Side-chain replacements in a minibinder against a Streptomycetaceae regulatory protein

The target is a regulatory protein from Streptomycetaceae, or possibly one domain of it.

Target sequence: MAKPFARVDVSESLFMIATLPVPKVKNQETGEVATDRATGAAMYIVNLLETSGGQAQVLKITVAEPGLPEGLAPGMTVRPVKLIASPWANVFGDQVNSGLSYRAEGLELVK

Starting binder sequence: MSLSAKTLLKIIAKAFREFFEVAEERPKKSGNGGYTAREFEEAFERFVRRFLEEFRKRRKEKDDD

Backbone model:
Amino acid sequence: MAKPFARVDVSESLFMIATLPVPKVKNQETGEVATDRATGAAMYIVNLLETSGGQAQVLKITVAEPGLPEGLAPGMTVRPVKLIASPWANVFGDQVNSGLSYRAEGLELVK
Amino acid sequence: MSLSAKTLLKIIAKAFREFFEVAEERPKKSGNGGYTAREFEEAFERFVRRFLEEFRKRRKEKDDD
């Protein structure tokens, strides 16, 4: 079984660019940027304001550079393509920290 | 302690696979066809909390022998 993930349903949500895409940092001490292992493409973090049903939240989504359309700017409406959630966990002695990370194949501009 | 961490990571990986298999196969009647990010985070948080309670119980039993 490959690393677990699940598709996130985006059909009833609107997503707006909150901040410009920034390179995802792999190692903050060196400044090394994360890359897609399969392609070598630089990976970016994009903060999206997701709204649904009168509620909103900021969702951090990782997208490799080929999946980013040209000219993205805050305030533009986009739709994540093939948005997935994956679990992570870190073990430090007796403590476990965990959460979900999000990745999309790309972003599509919505008019 | 390192053997305990290895065993924990294996248990975590198995538990996460089982959780995600259920989430992928679960039929939805909400009209959205699956979990939104908020719904996913709520379900995952409940799952992890229960898992950690069981893990801490097992470590206490191990330390008490």

All structures and effects described here are computed predictions, unverified by measurement.

The first mutant, F40L+A43I, alters the binder's second helix, where F40 rests on target A6 and A43 makes no lasting contact. The pair leaves a stronger predicted binder than the starting design. L40 reaches target V8 as well as A6, while I43 stays off the interface. Leucine may fit this nonpolar patch better, although neither replacement is tested alone. This mutant becomes the reference, the design on which further replacements are made and judged.

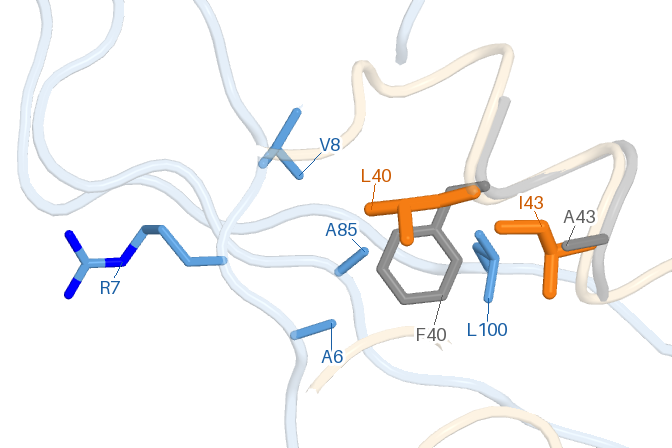
F40L+A43I, with old side chains in gray, new ones in orange, and target residues including A6 and V8 in blue. Only one of the repeated predictions is pictured each time, with dashes for its possible hydrogen bonds; the discussion ignores those that don't recur across predictions.

In A23V+G34L, the original A23 grazes target A6, and loop residue G34 has a backbone hydrogen bond with target D9. The pair merits a look because it improves predicted binding, and it is kept. V23 still only grazes A6, whereas L34 lies against target R7 and D9, and binder N32 gains a hydrogen bond to D9. The added loop contacts are a plausible cause.

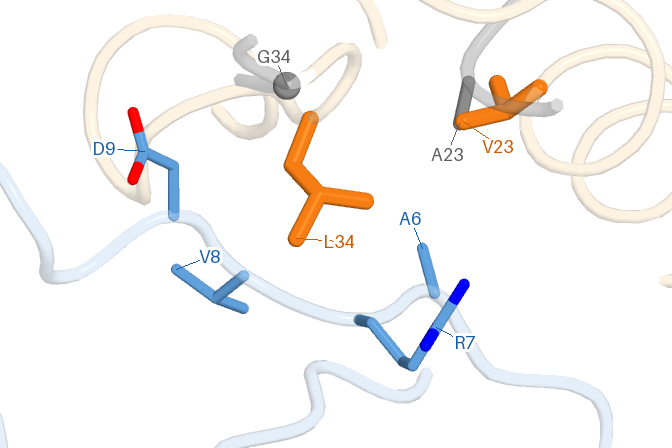
A23V+G34L beside target A6, R7, V8 and D9.

F16L+N32A+V48L replaces F16, which covers target P87, A89 and S98, along with N32, bonded to target D9, and V48, at the edge of S98. The predicted call is reduced binding. L16 retains only P87, A32 loses the hydrogen bond, and L48 adds little. Either the missing ring or the loosened loop could be responsible.

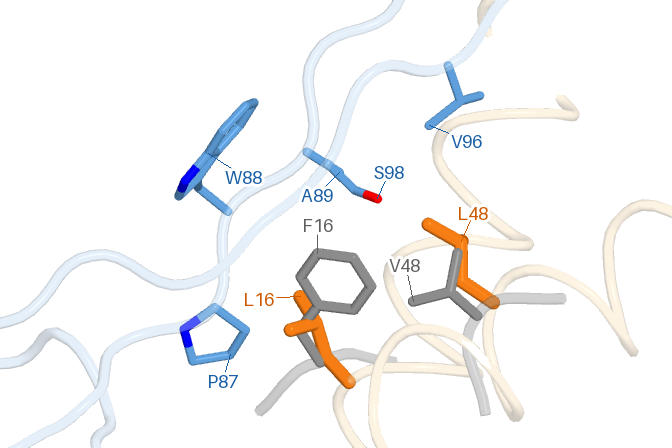
F16L+V48L near target P87, A89, V96 and S98.

F44V shrinks a second-helix residue that sits on target P87, G99 and L100. As for predicted binding, it is essentially unaffected, and the reference stands. V44 keeps only L100, but binder F19 now meets P87, which may compensate.

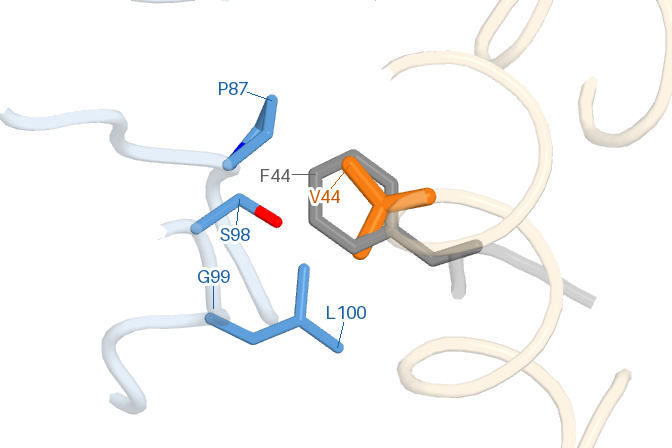
F44V facing target P87, S98, G99 and L100.

F20M+V48N changes F20, a first-helix ring touching target P4, F5, A6, P87 and L100, and V48, which skims target S98. Given these replacements, the model expects greatly diminished binding. N48 hydrogen-bonds to S98, but M20 holds only P4 and F5. The loss of broad nonpolar coverage probably outweighs the new bond.

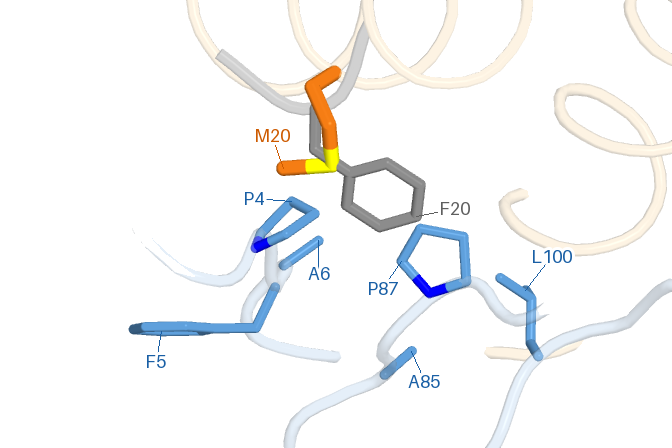
F20M among target P4, F5, A6, P87 and L100.

Y35M+R56K involves Y35, whose backbone pairs with that of target D9, and R56, which has no stable target partner. The pair leaves a weaker predicted binder. M35 preserves the backbone bond and K56 remains unengaged, so the contacts do not explain the decline.

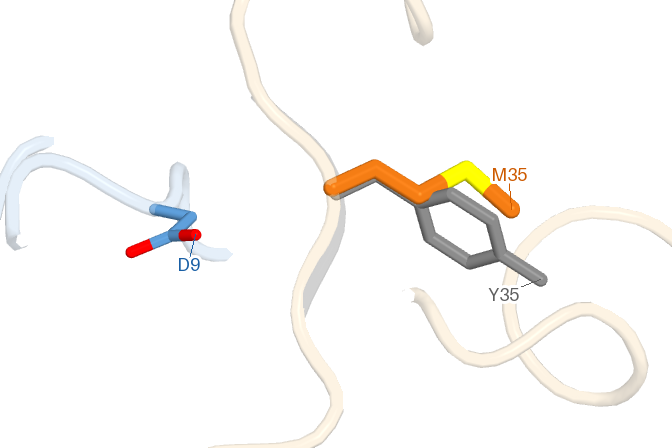
Y35M beside target D9.

In L8R+Y35L+L52K, the outgoing leucines touch target V91 and V96, respectively, and Y35 pairs with the target D9 backbone. The set is of interest because it improves modelled binding, and it becomes the reference. R8 hydrogen-bonds to the backbone of target G93, and L35 maintains the pairing. K52 largely withdraws from V96 as binder F51 and F55 settle against it. Both the new bond and this aromatic packing may contribute.

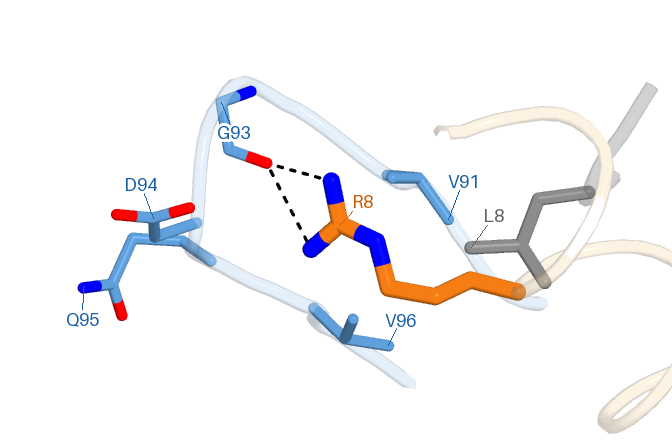
L8R near target V91, G93, D94 and V96.

F16I+N32Y+F44N replaces F16, on target P87 through A89, N32, bonded to target D9, and F44, on target P87 and S98 through L100. The prediction is sharply reduced binding. I16 keeps only P87, Y32 loses the bond, and N44 keeps G99 and L100. This echoes the earlier mutant at positions 16 and 32, and removing both rings around P87 may compound the damage.

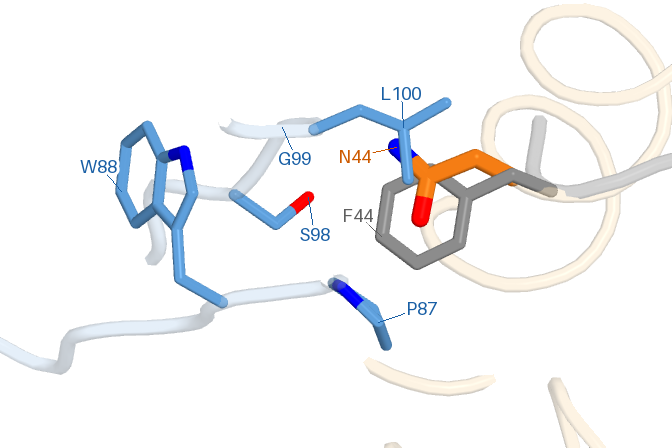
F44N facing target P87, W88, G99 and L100.

A5M+F20K+R38Y alters A5, just within reach of target V91, F20, on target P4, F5 and P87, and R38, hydrogen-bonded to target Q55. With this set, predicted binding suffers. M5 closes on V91 and Y38 bonds to the backbone of target A56 and Q57, but K20 retains only P4. A charged, flexible chain is probably a poor substitute for the ring on this nonpolar surface.

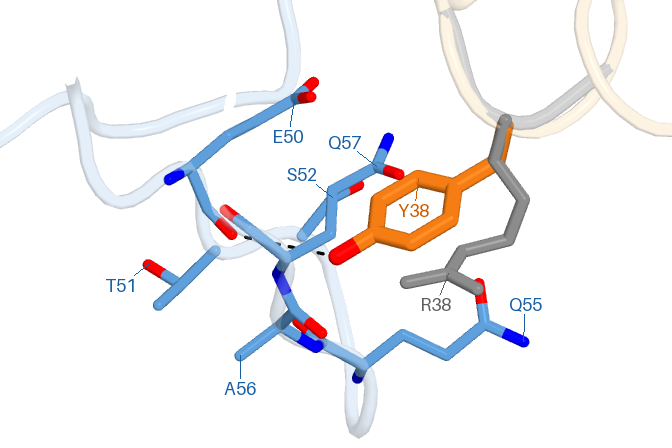
R38Y alongside target Q55, A56 and Q57.

S2W+A37F+F44T changes S2, which brushes target D94, A37, on target L59 and Y102, and F44, over target P87 and S98 through L100. Given all three, the model expects much weaker binding. The binder shifts on the target, with W2 meeting target G93, F37 adding target V8, F15 and E50, and T44 keeping only L100. Since similarly sized valine is tolerated at 44, the new bulky rings or threonine's polarity may be at fault.

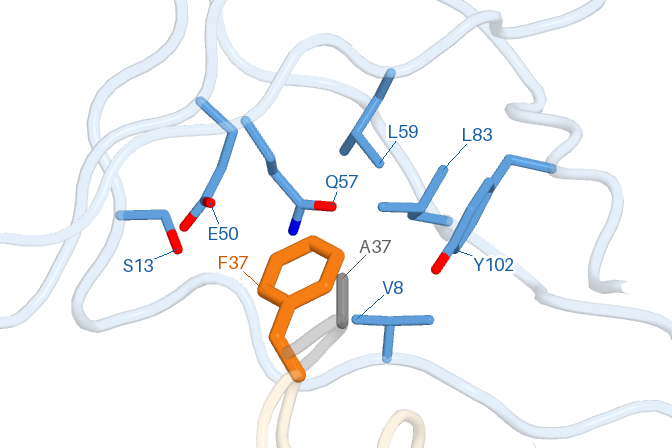
A37F among target V8, E50, L59 and Y102.

In S2K+S30K+A37L, the serines lie at the fringes of target D94 and D9, and A37 touches target L59 and Y102. The set leaves a predicted binder about as good as the reference and is not kept. K2 and K30 form salt bridges with target D94 and E12, while L37 contacts target V8, E50 and Y102. Surface salt bridges often barely repay the cost of displacing water, which may apply here.

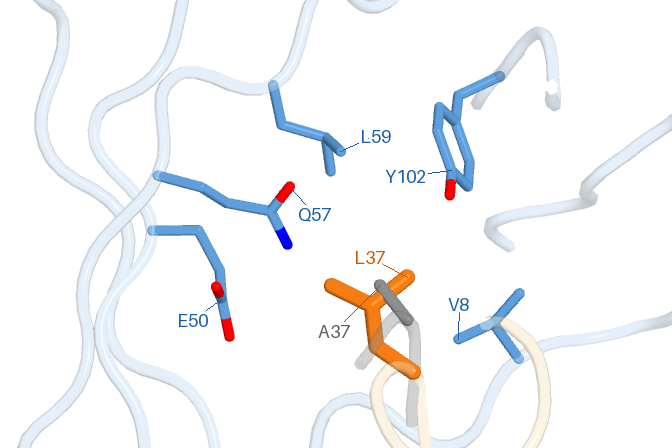
A37L near target V8, E50 and Y102.

F20R+S30R puts arginines in place of F20, on target P4, F5 and P87, and S30, marginally touching target D9. The pair deserves a look because it severely impairs predicted binding. R30 forms a salt bridge with D9, but R20 holds only P4. Every mutant lacking F20 loses coverage there and fares worse, suggesting that the ring is an anchor.

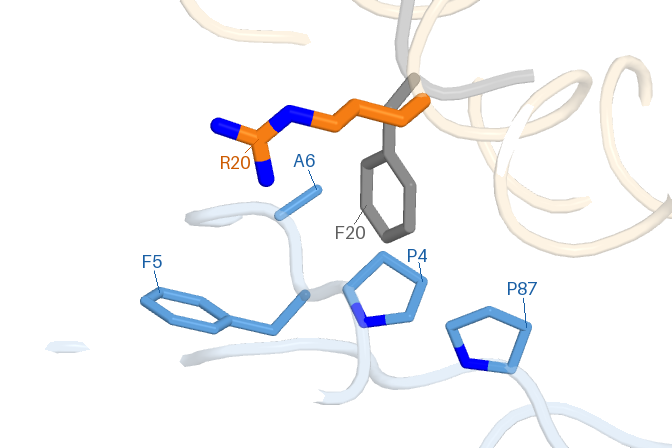
F20R beside target P4, F5, A6 and P87.

P27Q replaces a first-helix proline with no persistent target contact. The predicted call is enhanced binding, and Q27 joins the reference. It only brushes target A6 and R7, while binder F19 gains target P87. Direct contacts explain little, but removing proline may let the helix adopt a more favorable shape.

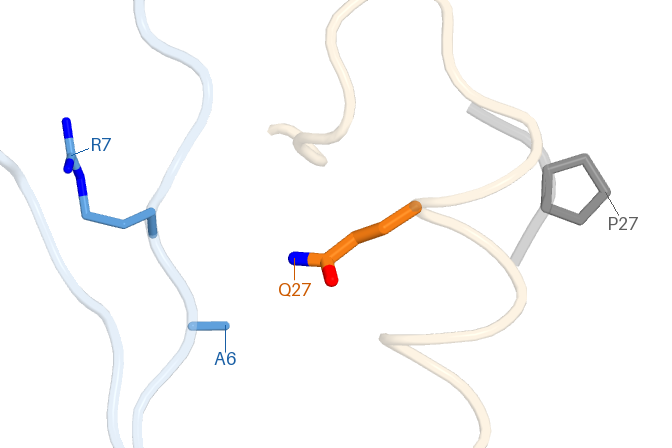
P27Q near target A6 and R7, with the old binder laid onto the new pose.

A37L+V48N changes A37, on target L59 and Y102, and V48, lightly touching target S98. For this pair, modelled binding suffers. L37 adds target V8 and E50, and N48 bonds to S98, but binder R8, L9 and F19 lose target G93, V91 and L100, respectively. These first-helix losses may outweigh the local gains.

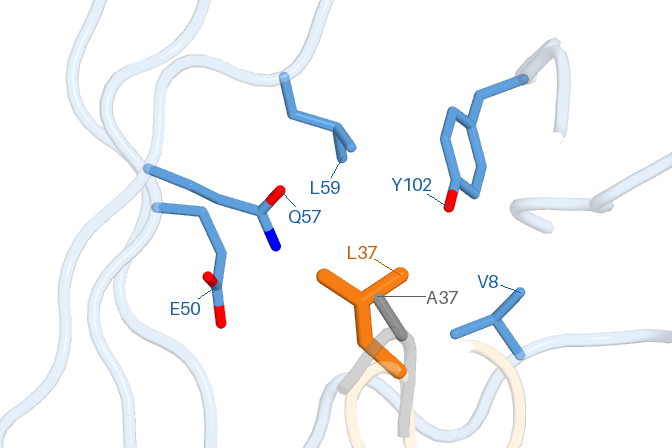
A37L among target V8, E50, L59 and Y102.

A37L+E41N+V48N repeats that pair and also replaces E41, which lies on target L100 and hydrogen-bonds to target Y102. Given this set, the model again expects diminished binding. N41 keeps the bond but loses L100, and the same first-helix contacts disappear. The shorter, neutral side chain apparently offers no remedy.

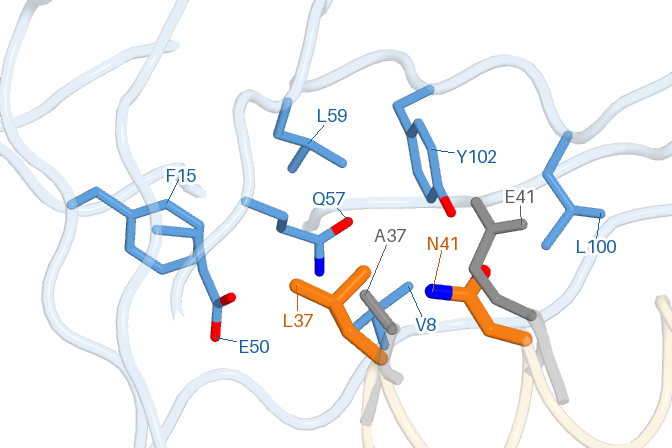
A37L+E41N near target V8, F15, L100 and Y102.

G33A+A37L changes G33, a loop residue without a regular target partner, and A37, on target L59 and Y102. The pair is of interest because it impairs predicted binding. A33 grazes target R7 and L37 adds target V8, F15 and E50. However, binder N32 loses its bond to target D9, and binder F19 and E41 leave target L100, so accommodating the larger residues may cost contacts nearby.

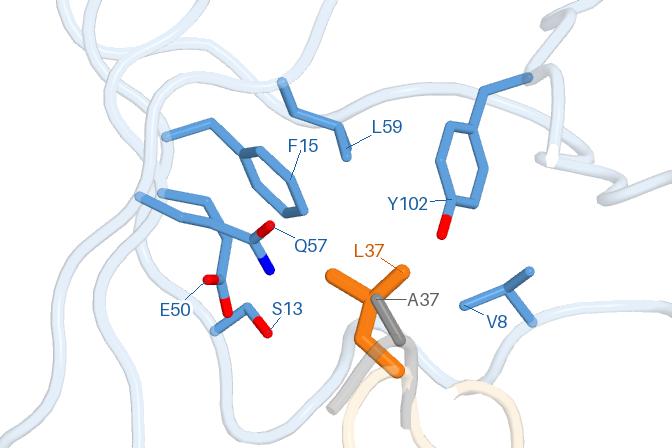
A37L against target V8, F15, E50, L59 and Y102.

G33A+A37L+F44E combines the same pair with a replacement of F44, which spans target P87 and S98 through L100. The set leaves a stronger predicted binder and is kept. E44 lies against G99 and L100 and hydrogen-bonds to the L100 backbone, while binder L35 gains a backbone bond with target R7. Only F44E separates this mutant from the previous one, so it accounts for the reversal in this background. Its carboxylate probably satisfies a free backbone NH on the target strand, a bond not seen with valine, threonine or asparagine.

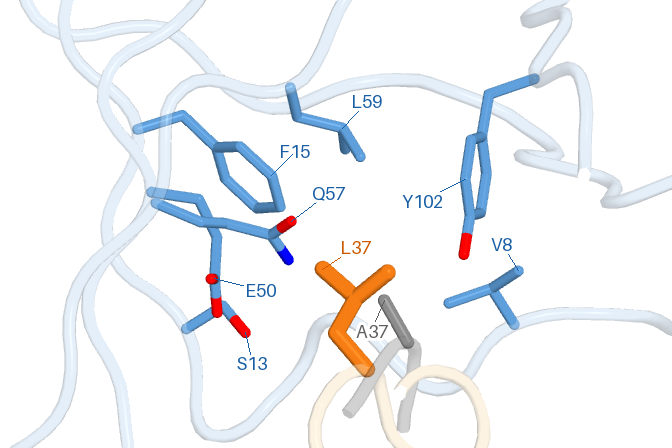
A37L surrounded by target V8, F15, E50, L59 and Y102.

The best design carries L8R+A23V+P27Q+G33A+G34L+Y35L+A37L+F40L+A43I+F44E+L52K. It is predicted to bind far better than the starting design, through a confidently modelled interface.

Final binder sequence: MSLSAKTRLKIIAKAFREFFEVVEERQKKSGNALLTLRELEEIEERFVRRFKEEFRKRRKEKDDD

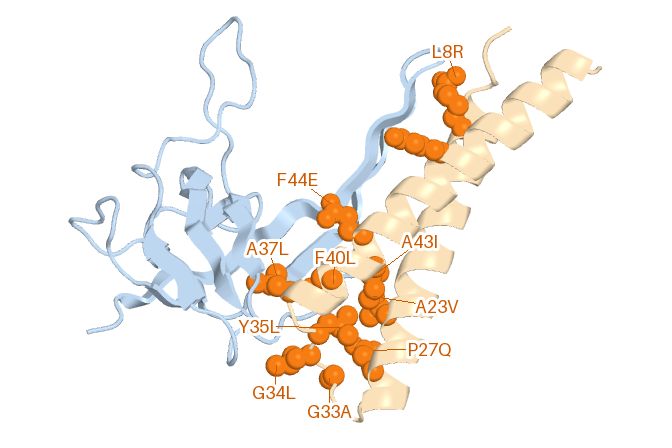
The final complex, with the target in pale blue, the binder in pale orange and side chains that differ from the start as orange spheres.

The predictions favor a binder that covers the target's nonpolar surface with aromatic rings. Binder F16, F19 and F20 surround target P87, with F20 extending to target P4 and F5, while binder F51 and F55, which are never varied, cover target V91 and V96. Leucines at binder positions 34 and 40 suit target R7 through D9. Binder position 35 pairs with that segment through its backbone, and position 27 does better as glutamine than as proline. At binder position 44 the ring is dispensable, and a glutamate that bonds to the target L100 backbone is favored alongside A33 and L37. Leucine at 37 accompanies a gain only in that combination.

The predictions argue against replacing binder F16 or F20 with nonaromatic residues, and more tentatively against phenylalanine at 37 or asparagine at 48, although each is tested only with other replacements. Added peripheral salt bridges bring no evident predicted benefit, and new contacts are best weighed against the packing lost elsewhere.